# Substitutions in a nanobody against an FeS cluster biogenesis domain-containing protein

The starting design is a 120-residue nanobody (VHH) that sits with all three complementarity-determining regions (CDRs) against its target, an FeS cluster biogenesis domain-containing protein. Structures and outcomes here are computed rather than measured, reflecting how a structure prediction model judges each variant's interface.

Target sequence: MKYLIDAIMDIAKENPDGFTIELSTLLKVEKGFSIAYKETQNCFGVDGLEIVIEHAKRHGNVVGGWLNEDNNLFYFDSVKILEDEREAIRLGIENEQIAIFDLTNLRLIKL

Starting nanobody: QVQLVESGGGMVQPGGSLRLSCAASGFTISEYGMSWVRRAPGKGPEWVSTINGVYGITDYADSVKGRFTISRDNAKNTLYLQMNSLKPEDTALYYCAKQGSSSGVSFGYWGQGTQVTVSS

Predicted complex (target, then binder):
């Protein structure tokens, strides 16, 4: 856990505009739709990342992160990657998301 | 409809204390990140403090760390900011804000604000 947290924090420092990584490899997820789980919404900092990692291990095994320029806190999300847009939209609505992200086309889909 | 109503502001001498309240309606406060933001005369918005919804993780701007405490009463659906050791530079219009739930997108809902004036 400690080394995983440190590795992801280093990735966060290099990627303030955002990242989506698979936990087993720490490689970027470049295709599909990213849907954040409601249970870990608004998690920030090292304490938030620890929570997000534990949730992701039991769910989608993918972590997203982004720098919130309004407060300069780095936020993390536990996410599910889906290939089908219709199912991604459905899961996004289920998780009360305002939007989901299309990693393949680099576009935000408002719900 | 999301609605946030701030209260508890007023005039206070340097070194004094105030407790701000933010009554929320239209959503459950314990499910979302909540923030205090302030706007001093002639200046842009300055983030003060944030509390995570579900887990209650908090953080503060360096300028208020150790003097201000963010908290909430989930039964009353209300956010608080306890302000101690107030200084003239804390004079501002204080707003509470709700975070959205979208990854990579921040949507703020703001109240009308409550005025804090620290003056002798």
């Amino acid at each position: 856990m400690k080394y995983l947290i440190d590795a992801i924090m280093d990735i966060a420092k290099e990627n303030p505009d955002g990242f989506t990584i698979e936990l087993s490899t720490l490689l970027k997820v470049e295709k599909g739709f990213s849907i954040a789980y409601k249970e870990t919404q608004n998690c920030f900092g090292v304490d938030g990342l620890e929570i997000v990692i534990e949730h992701a291990k039991r769910h989608g095994n993918v972590v997203g992160g982004w720098l919130n320029e309004d407060n300069n806190l780095f936020y993390f999300d536990s996410v599910k990657i889906l290939e089908d847009e219709r199912e991604a939209i459905r899961l996004g609505i289920e998780n009360e998301q305002i939007a989901i992200f299309d990693l393949t086309n680099l576009r935000l889909i408002k719900l | 409809q999301v609605q946030l109503v701030e209260s508890g502001g007023g005039m206070v001498q340097p070194g004094g204390s105030l407790r701000l309240s933010c009554a929320a309606s239209g959503f459950t406060i314990s499910e979302y990140g909540m923030s205090w933001v302030r706007r001093a005369p002639g200046k842009g918005p300055e983030w003060v403090s944030t509390i995570n919804g579900v887990y209650g993780i908090t953080d503060y701007a360096d300028s208020v760390k150790g003097r201000f405490t963010i908290s909430r009463d989930n039964a009353k659906n209300t956010l608080y900011l306890q302000m101690n050791s107030l200084k003239p530079e804390d004079t501002a219009l204080y707003y509470c804000a709700k975070q959205g739930s979208s990854s990579g997108v921040s949507f703020g809902y703001w109240g009308q604000g409550t005025q804090v004036t620290v003056s002798s």

Numbering is sequential along each chain, and residues belong to the nanobody unless marked as the target's.

CDR1 and CDR2 lie along the target loop from K38 to F44, hydrogen bonding with it and covering its C43 and F44. Framework residue W47 rests on target N71 and L73, while CDR3 reaches target N42, Y75, D77 and I98. Each round modifies the parent, meaning the best design so far.

## Round 1: Q99→E

Q99 in CDR3 lies against target N42 and Y75 and hydrogen bonds to the tyrosine. Glutamate scores above it and is carried forward. E99 keeps those contacts and adds a hydrogen bond to target N42, probably because a carboxylate offers an extra acceptor in nearly the same shape.

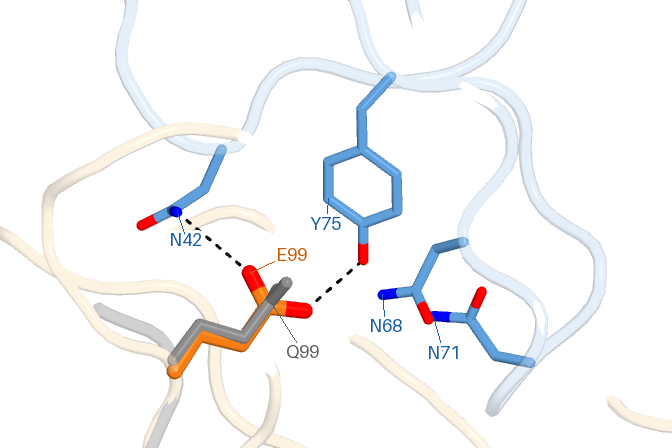
Q99→E beside target N42 and Y75, with the old side chain gray, the new one orange and target residues blue. Each close-up shows one of several predicted models, with close polar atoms joined by dashes; the discussion ignores those that don't recur across predictions.

## Round 2: Y32→T

In this parent, Y32 of CDR1 only grazes target Q41, N42 and E96. The calculation disfavors threonine, so tyrosine stays. T32 retains just a faint contact with target N42, suggesting that the ring's reach is useful.

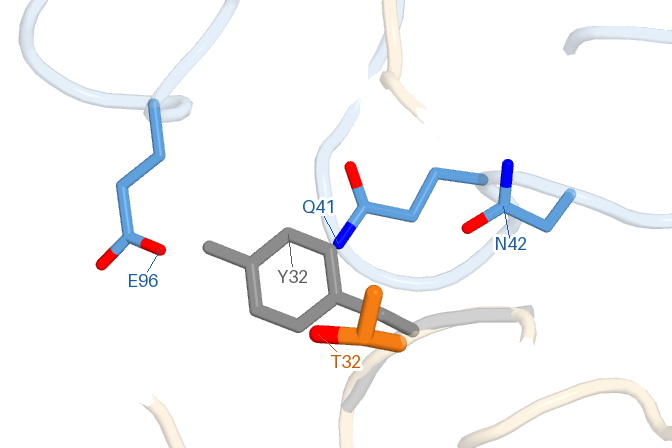
Y32→T near target Q41, N42 and E96.

## Round 3: S101→L

S101 in CDR3 hydrogen bonds to the backbone of target E96. The leucine variant scores far below the parent. L101 leans on target Q41 but has no hydroxyl, and the bonds from E99 to target N42 and from S102 to the target I98 backbone also disappear. The larger side chain may displace the loop.

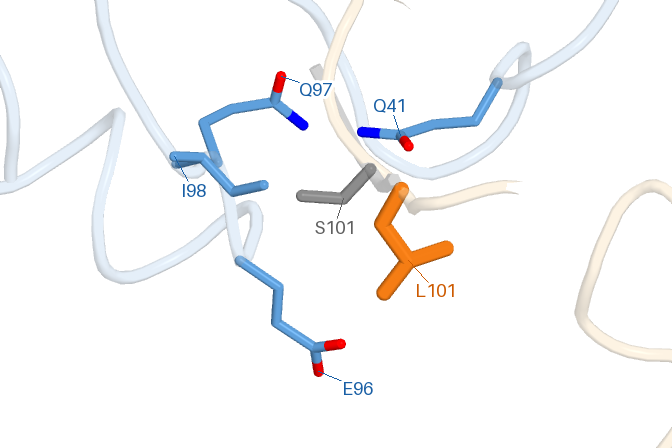
S101→L among target Q41, E96, Q97 and I98.

## Round 4: E99→L

E99 contacts and hydrogen bonds to both target N42 and Y75. Leucine is strongly disfavored, and the model cannot place the nanobody reliably. A hydrocarbon side chain would presumably leave these polar groups without their partner.

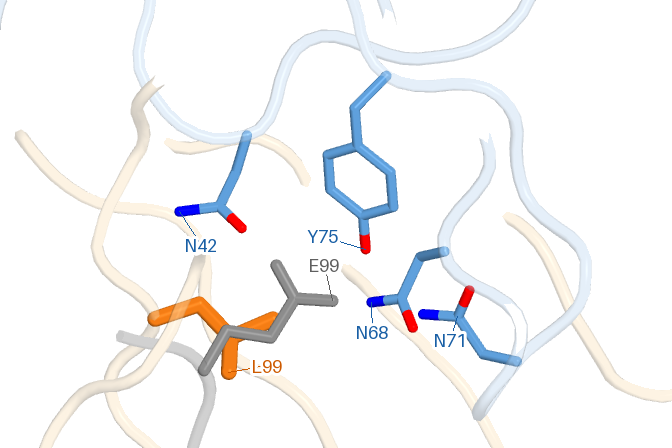
E99→L with target N42, N68, N71 and Y75.

## Round 5: G33→A and E99→P

G33 in CDR1 bonds through its backbone to target N42, which E99 engages along with target Y75. Together the substitutions score far below the parent and give no dependable pose. Proline removes the carboxylate and alanine may crowd a close backbone approach, but their effects cannot be separated.

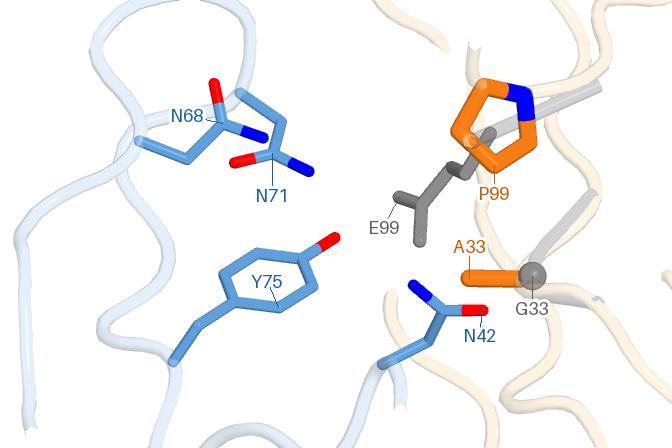
E99→P and G33→A laid onto the parent's pose, near target N42 and Y75.

## Round 6: N52→S and Y55→T

Both CDR2 residues hydrogen bond to backbone, N52 at target Q41 and N42, and Y55 at target E39. Y55 also covers target C43 and I51. The calculation strongly disfavors the pair, and the docking becomes uncertain. Serine and threonine remain polar, but either may be too short to reach the same partners.

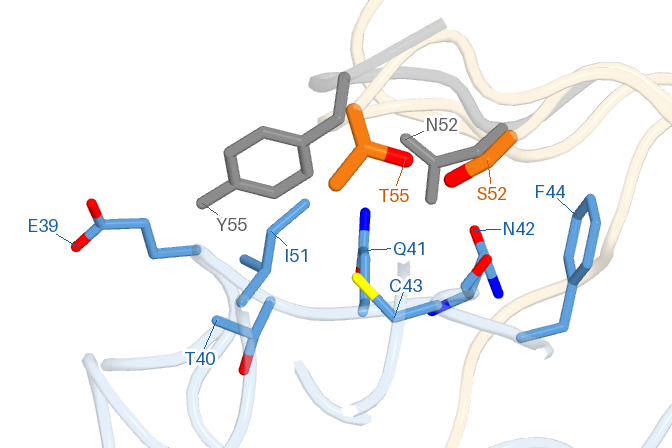
Y55→T and N52→S overlaid on the parent's pose, along target E39 to F44 and I51.

## Round 7: N52→W and G104→R

N52 holds the backbone of target Q41 and N42, whereas G104 in CDR3 just brushes target W66. This variant falls far below the parent, with no trustworthy placement. Tryptophan plausibly overfills the asparagine's site, although the arginine could also be responsible.

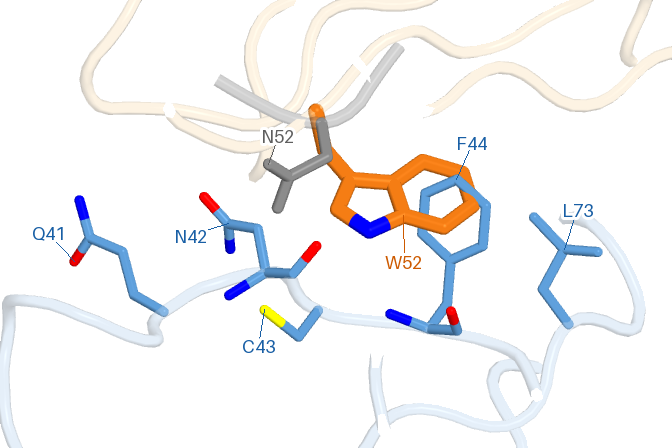
N52→W laid onto the parent's pose, beside target Q41, N42 and F44.

## Round 8: V54→R

V54 in CDR2 makes only glancing contact with target E39. Arginine is favored by the calculation and joins the parent. R54 lies against that glutamate, where its length and positive charge probably help, although no salt bridge is seen.

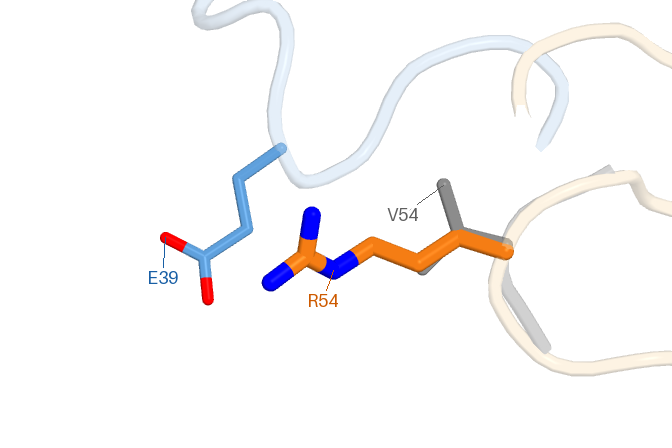
V54→R next to target E39.

## Round 9: Y55→I, T58→G and S102→I

Y55 engages target E39, C43 and I51, and T58 in CDR2 skims target F44. S102 in CDR3 hydrogen bonds to target D77 and, through its backbone, to target Q97. The combination scores far below the parent, and its pose is unresolved. Each substitution removes a hydroxyl, so lost hydrogen bonds at 55 or 102 are a reasonable but unproven cause.

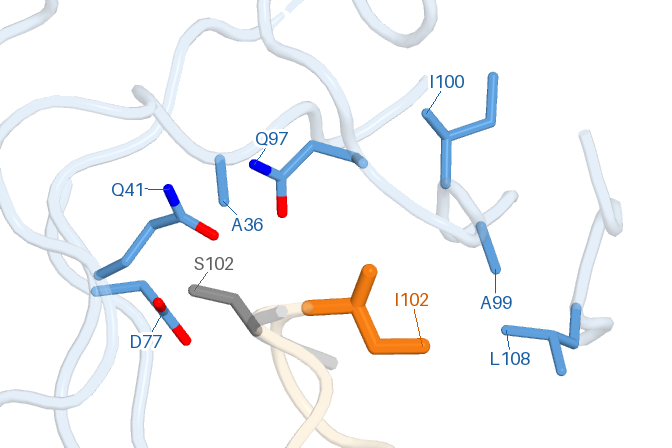
S102→I near target D77, Q97 and A99.

## Round 10: I29→F and S106→R

I29 in CDR1 has no lasting contact with the target, while S106 in CDR3 hydrogen bonds to target D70. The variant scores above the parent and replaces it.

R106 trades that bond for packing against target W66 and N68, and F29 stays out of the interface. Elsewhere, S103 gains a backbone hydrogen bond to target Q97 and E99 settles against target N42, though E31 approaches the like charge of target E96. The new packing may explain the gain, but an indirect contribution from F29 is possible.

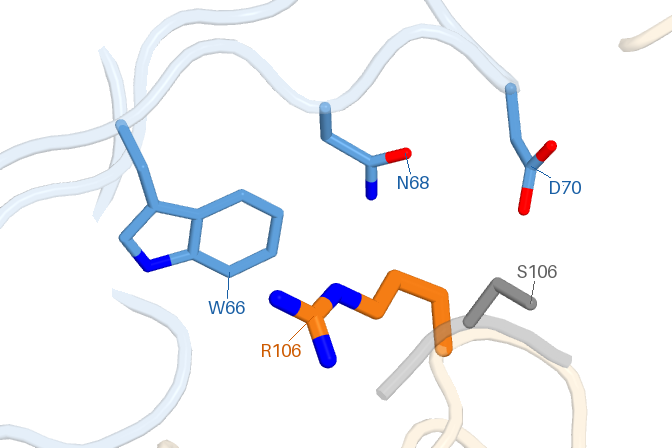
S106→R with target W66, N68 and D70.

## Round 11: T50→D and S102→N

T50 in CDR2 rests against target F44, and S102 hydrogen bonds to target D77. These substitutions are heavily disfavored, leaving no credible model of the complex. Aspartate would put a charge against a nonpolar ring, and asparagine may not fit where serine does.

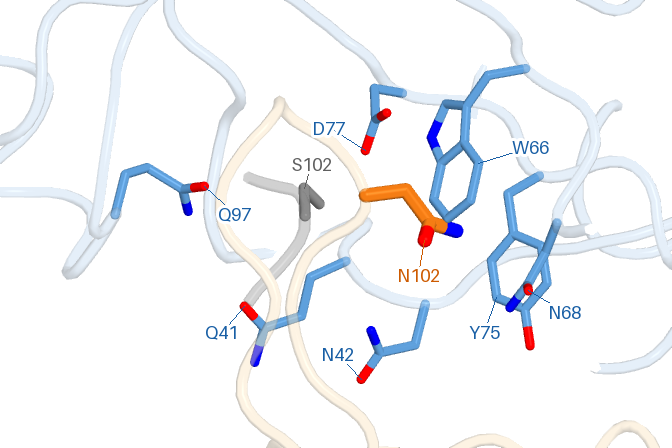
S102→N overlaid on the parent's pose, near target Y75, D77 and Q97.

## Round 12: S101→Y

S101 now sits against target Q97. With tyrosine, the design scores far below the parent. Y101 contacts target Q97 and I98, but S103 loses its packing and backbone bond with target Q97 and its bond to the target I98 backbone. As with leucine, bulk at 101 seems to come at a neighbor's expense.

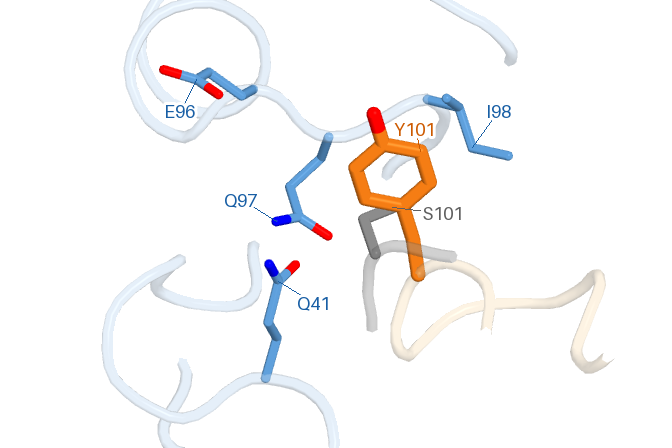
S101→Y beside target Q97 and I98.

## Round 13: R54→G and S103→G

R54 lies against target E39, and S103 makes a network of hydrogen bonds along target Q97, I98 and A99. The calculation strongly disfavors the glycines. G54 loses steady contact, G103 only grazes target W66 and D77, and N52 gives up its bond to the target Q41 backbone. Missing side chains and looser loops could both contribute.

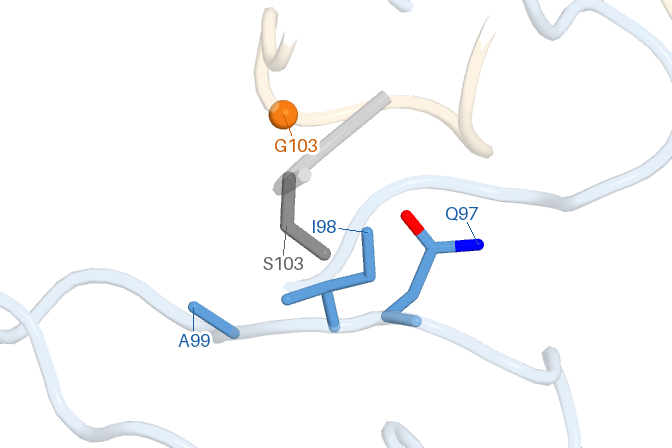
S103→G alongside target Q97, I98 and A99.

## Round 14: Y55→P, I57→L and S102→P

Y55 meets target E39, C43 and I51, I57 in CDR2 covers target F44 and D47, and S102 bonds to target D77. The result scores far below the parent and cannot be docked with confidence. The prolines remove hydrogen bonding groups and may distort both loops, while leucine's share is unknown.

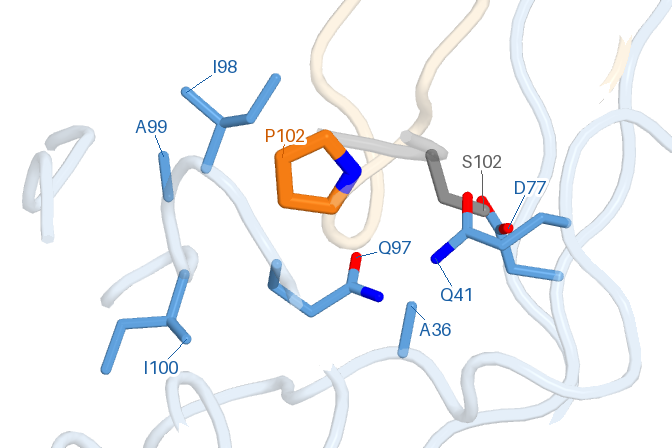
S102→P near target D77, Q97 and I98.

## Round 15: T58→Y, R106→A and G108→Y

T58 lightly contacts target F44, R106 lies on target W66 and N68, and G108 in CDR3 has no steady partner. The calculation favors this combination, which becomes the parent.

Y108 hydrogen bonds to target N68 and rests on target D70, A106 keeps contact with target W66, and Y58 remains marginal. Y32 gains a bond to target E96, and S101 bonds to target Q41 and pairs backbone to backbone with target I98. In exchange, S102 releases target D77 and S103 loses its bonds to target Q97. Alanine may make room for Y108 to extend the interface, but no substitution here is tested alone.

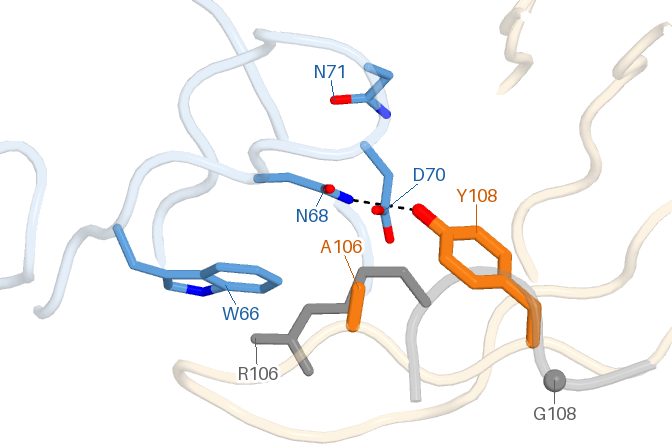
R106→A and G108→Y with target W66, N68 and D70.

## Round 16: T50→E

T50 still abuts target F44. Glutamate scores far below threonine and yields no reliable pose. This single substitution supports the suspicion from round 11 that a carboxylate is poorly suited to the site beside the ring.

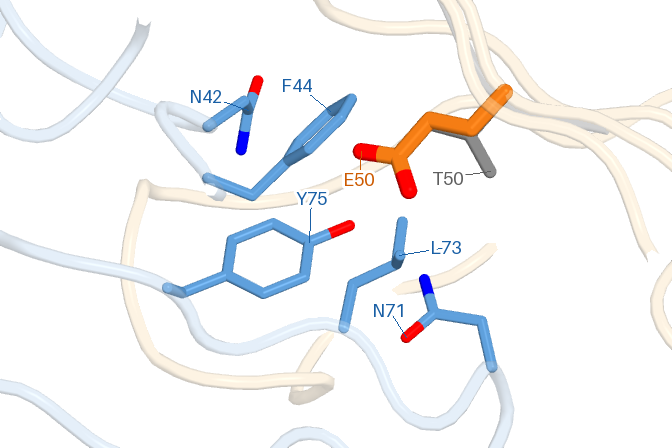
T50→E laid onto the parent's pose, near target F44 and L73.

## Round 17: G33→D and E99→K

The G33 backbone bonds to target N42, and E99 lies against target N42 and Y75, hydrogen bonding to the latter. The pair is strongly disfavored, and the nanobody's position is uncertain. Aspartate may crowd the target loop, while lysine cannot accept hydrogen bonds as glutamate does. Either could account for the drop.

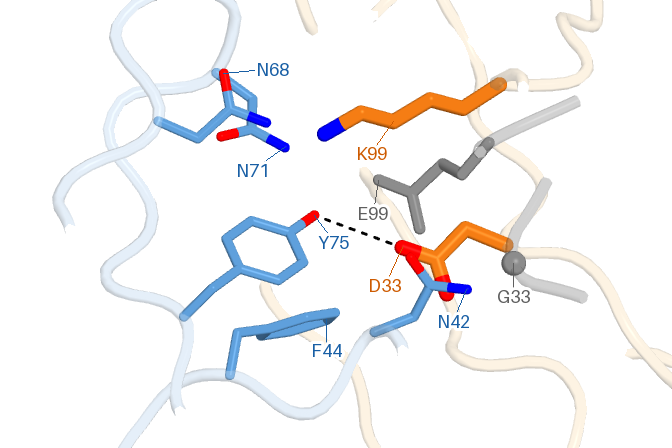
E99→K and G33→D near target N42, F44 and Y75.

## Round 18: F107→I

F107 in CDR3 makes a nonpolar contact with target I98. Isoleucine scores about level with the parent, which keeps phenylalanine. I107 touches the same residue, so this contact apparently does not require an aromatic ring.

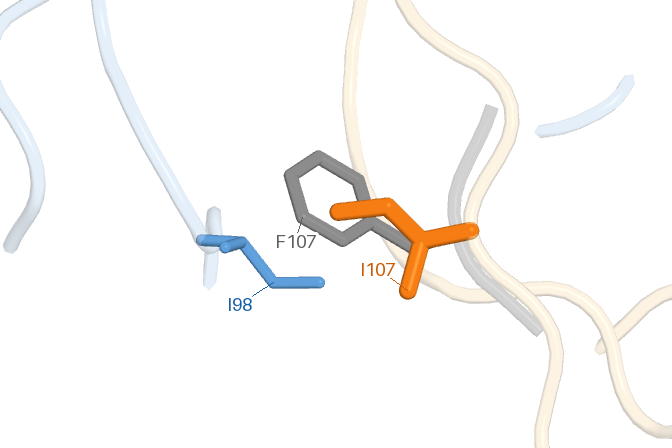
F107→I against target I98.

## Round 19: T50→I, I57→W and A106→H

T50 contacts target F44, I57 spans target F44, D47 and I51, and A106 touches target W66. The variant scores far below the parent and is set aside.

I50 keeps its contact, W57 additionally reaches target C43 and G48, and H106 adds target Y75 and N68, hydrogen bonding to the asparagine. However, N52 loses its bond to the target Q41 backbone and D59 leaves target L73. The added bulk may push CDR2 out of position, though no single substitution can be blamed.

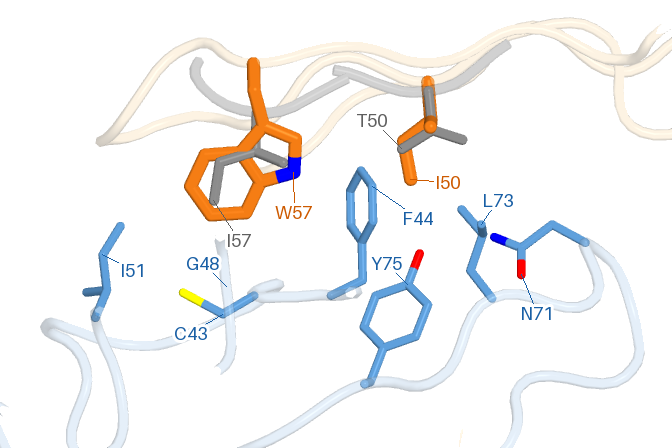
I57→W and T50→I among target C43, F44, I51 and L73.

## The final design

The best design is the variant from round 15, which scores far above the start and has a confidently predicted interface. Relative to the start, it carries I29→F, V54→R, T58→Y, Q99→E, S106→A and G108→Y.

Final nanobody: QVQLVESGGGMVQPGGSLRLSCAASGFTFSEYGMSWVRRAPGKGPEWVSTINGRYGIYDYADSVKGRFTISRDNAKNTLYLQMNSLKPEDTALYYCAKEGSSSGVAFYYWGQGTQVTVSS

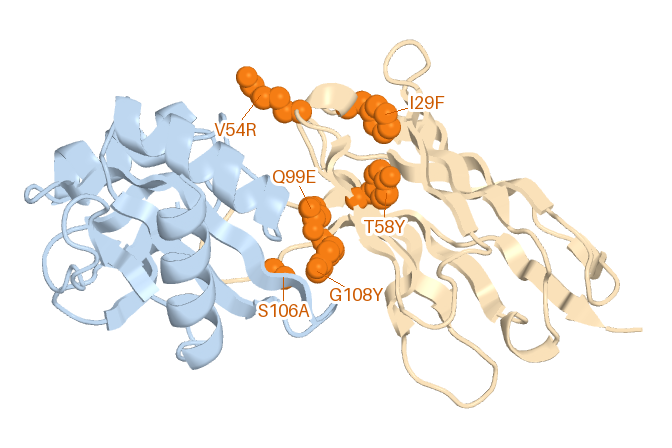
The final complex, with the target pale blue, the nanobody pale orange and side chains that differ from the start as orange spheres.

## What this target wants from a binder

The predictions favor a close polar fit to the target loop around Q41 and N42, supplied by N52 and the backbones of E31, G33 and G100. Single substitutions support glutamate at 99, facing target N42 and Y75, tyrosine over threonine at 32, and a long, positive arginine at 54 beside target E39.

Around this center, the favored designs use uncharged side chains, T50, Y55 and I57, to cover target C43, F44 and I51, with W47 and D59 resting on target L73. In CDR3 they keep small serines at 101 to 103, near target D77, Q97 and I98. Either phenylalanine or isoleucine serves at 107. A106 and Y108 engage target W66, N68 and D70, although their support comes only from a combined change.

The predictions disfavor glutamate at 50, leucine at 99 and bulky residues at 101. Combinations that replace G33, N52, Y55, S102 or S103 also fare badly, with individual responsibility unresolved. Extra packing is not favored in these variants when it costs the hydrogen bonds that hold the target's backbone.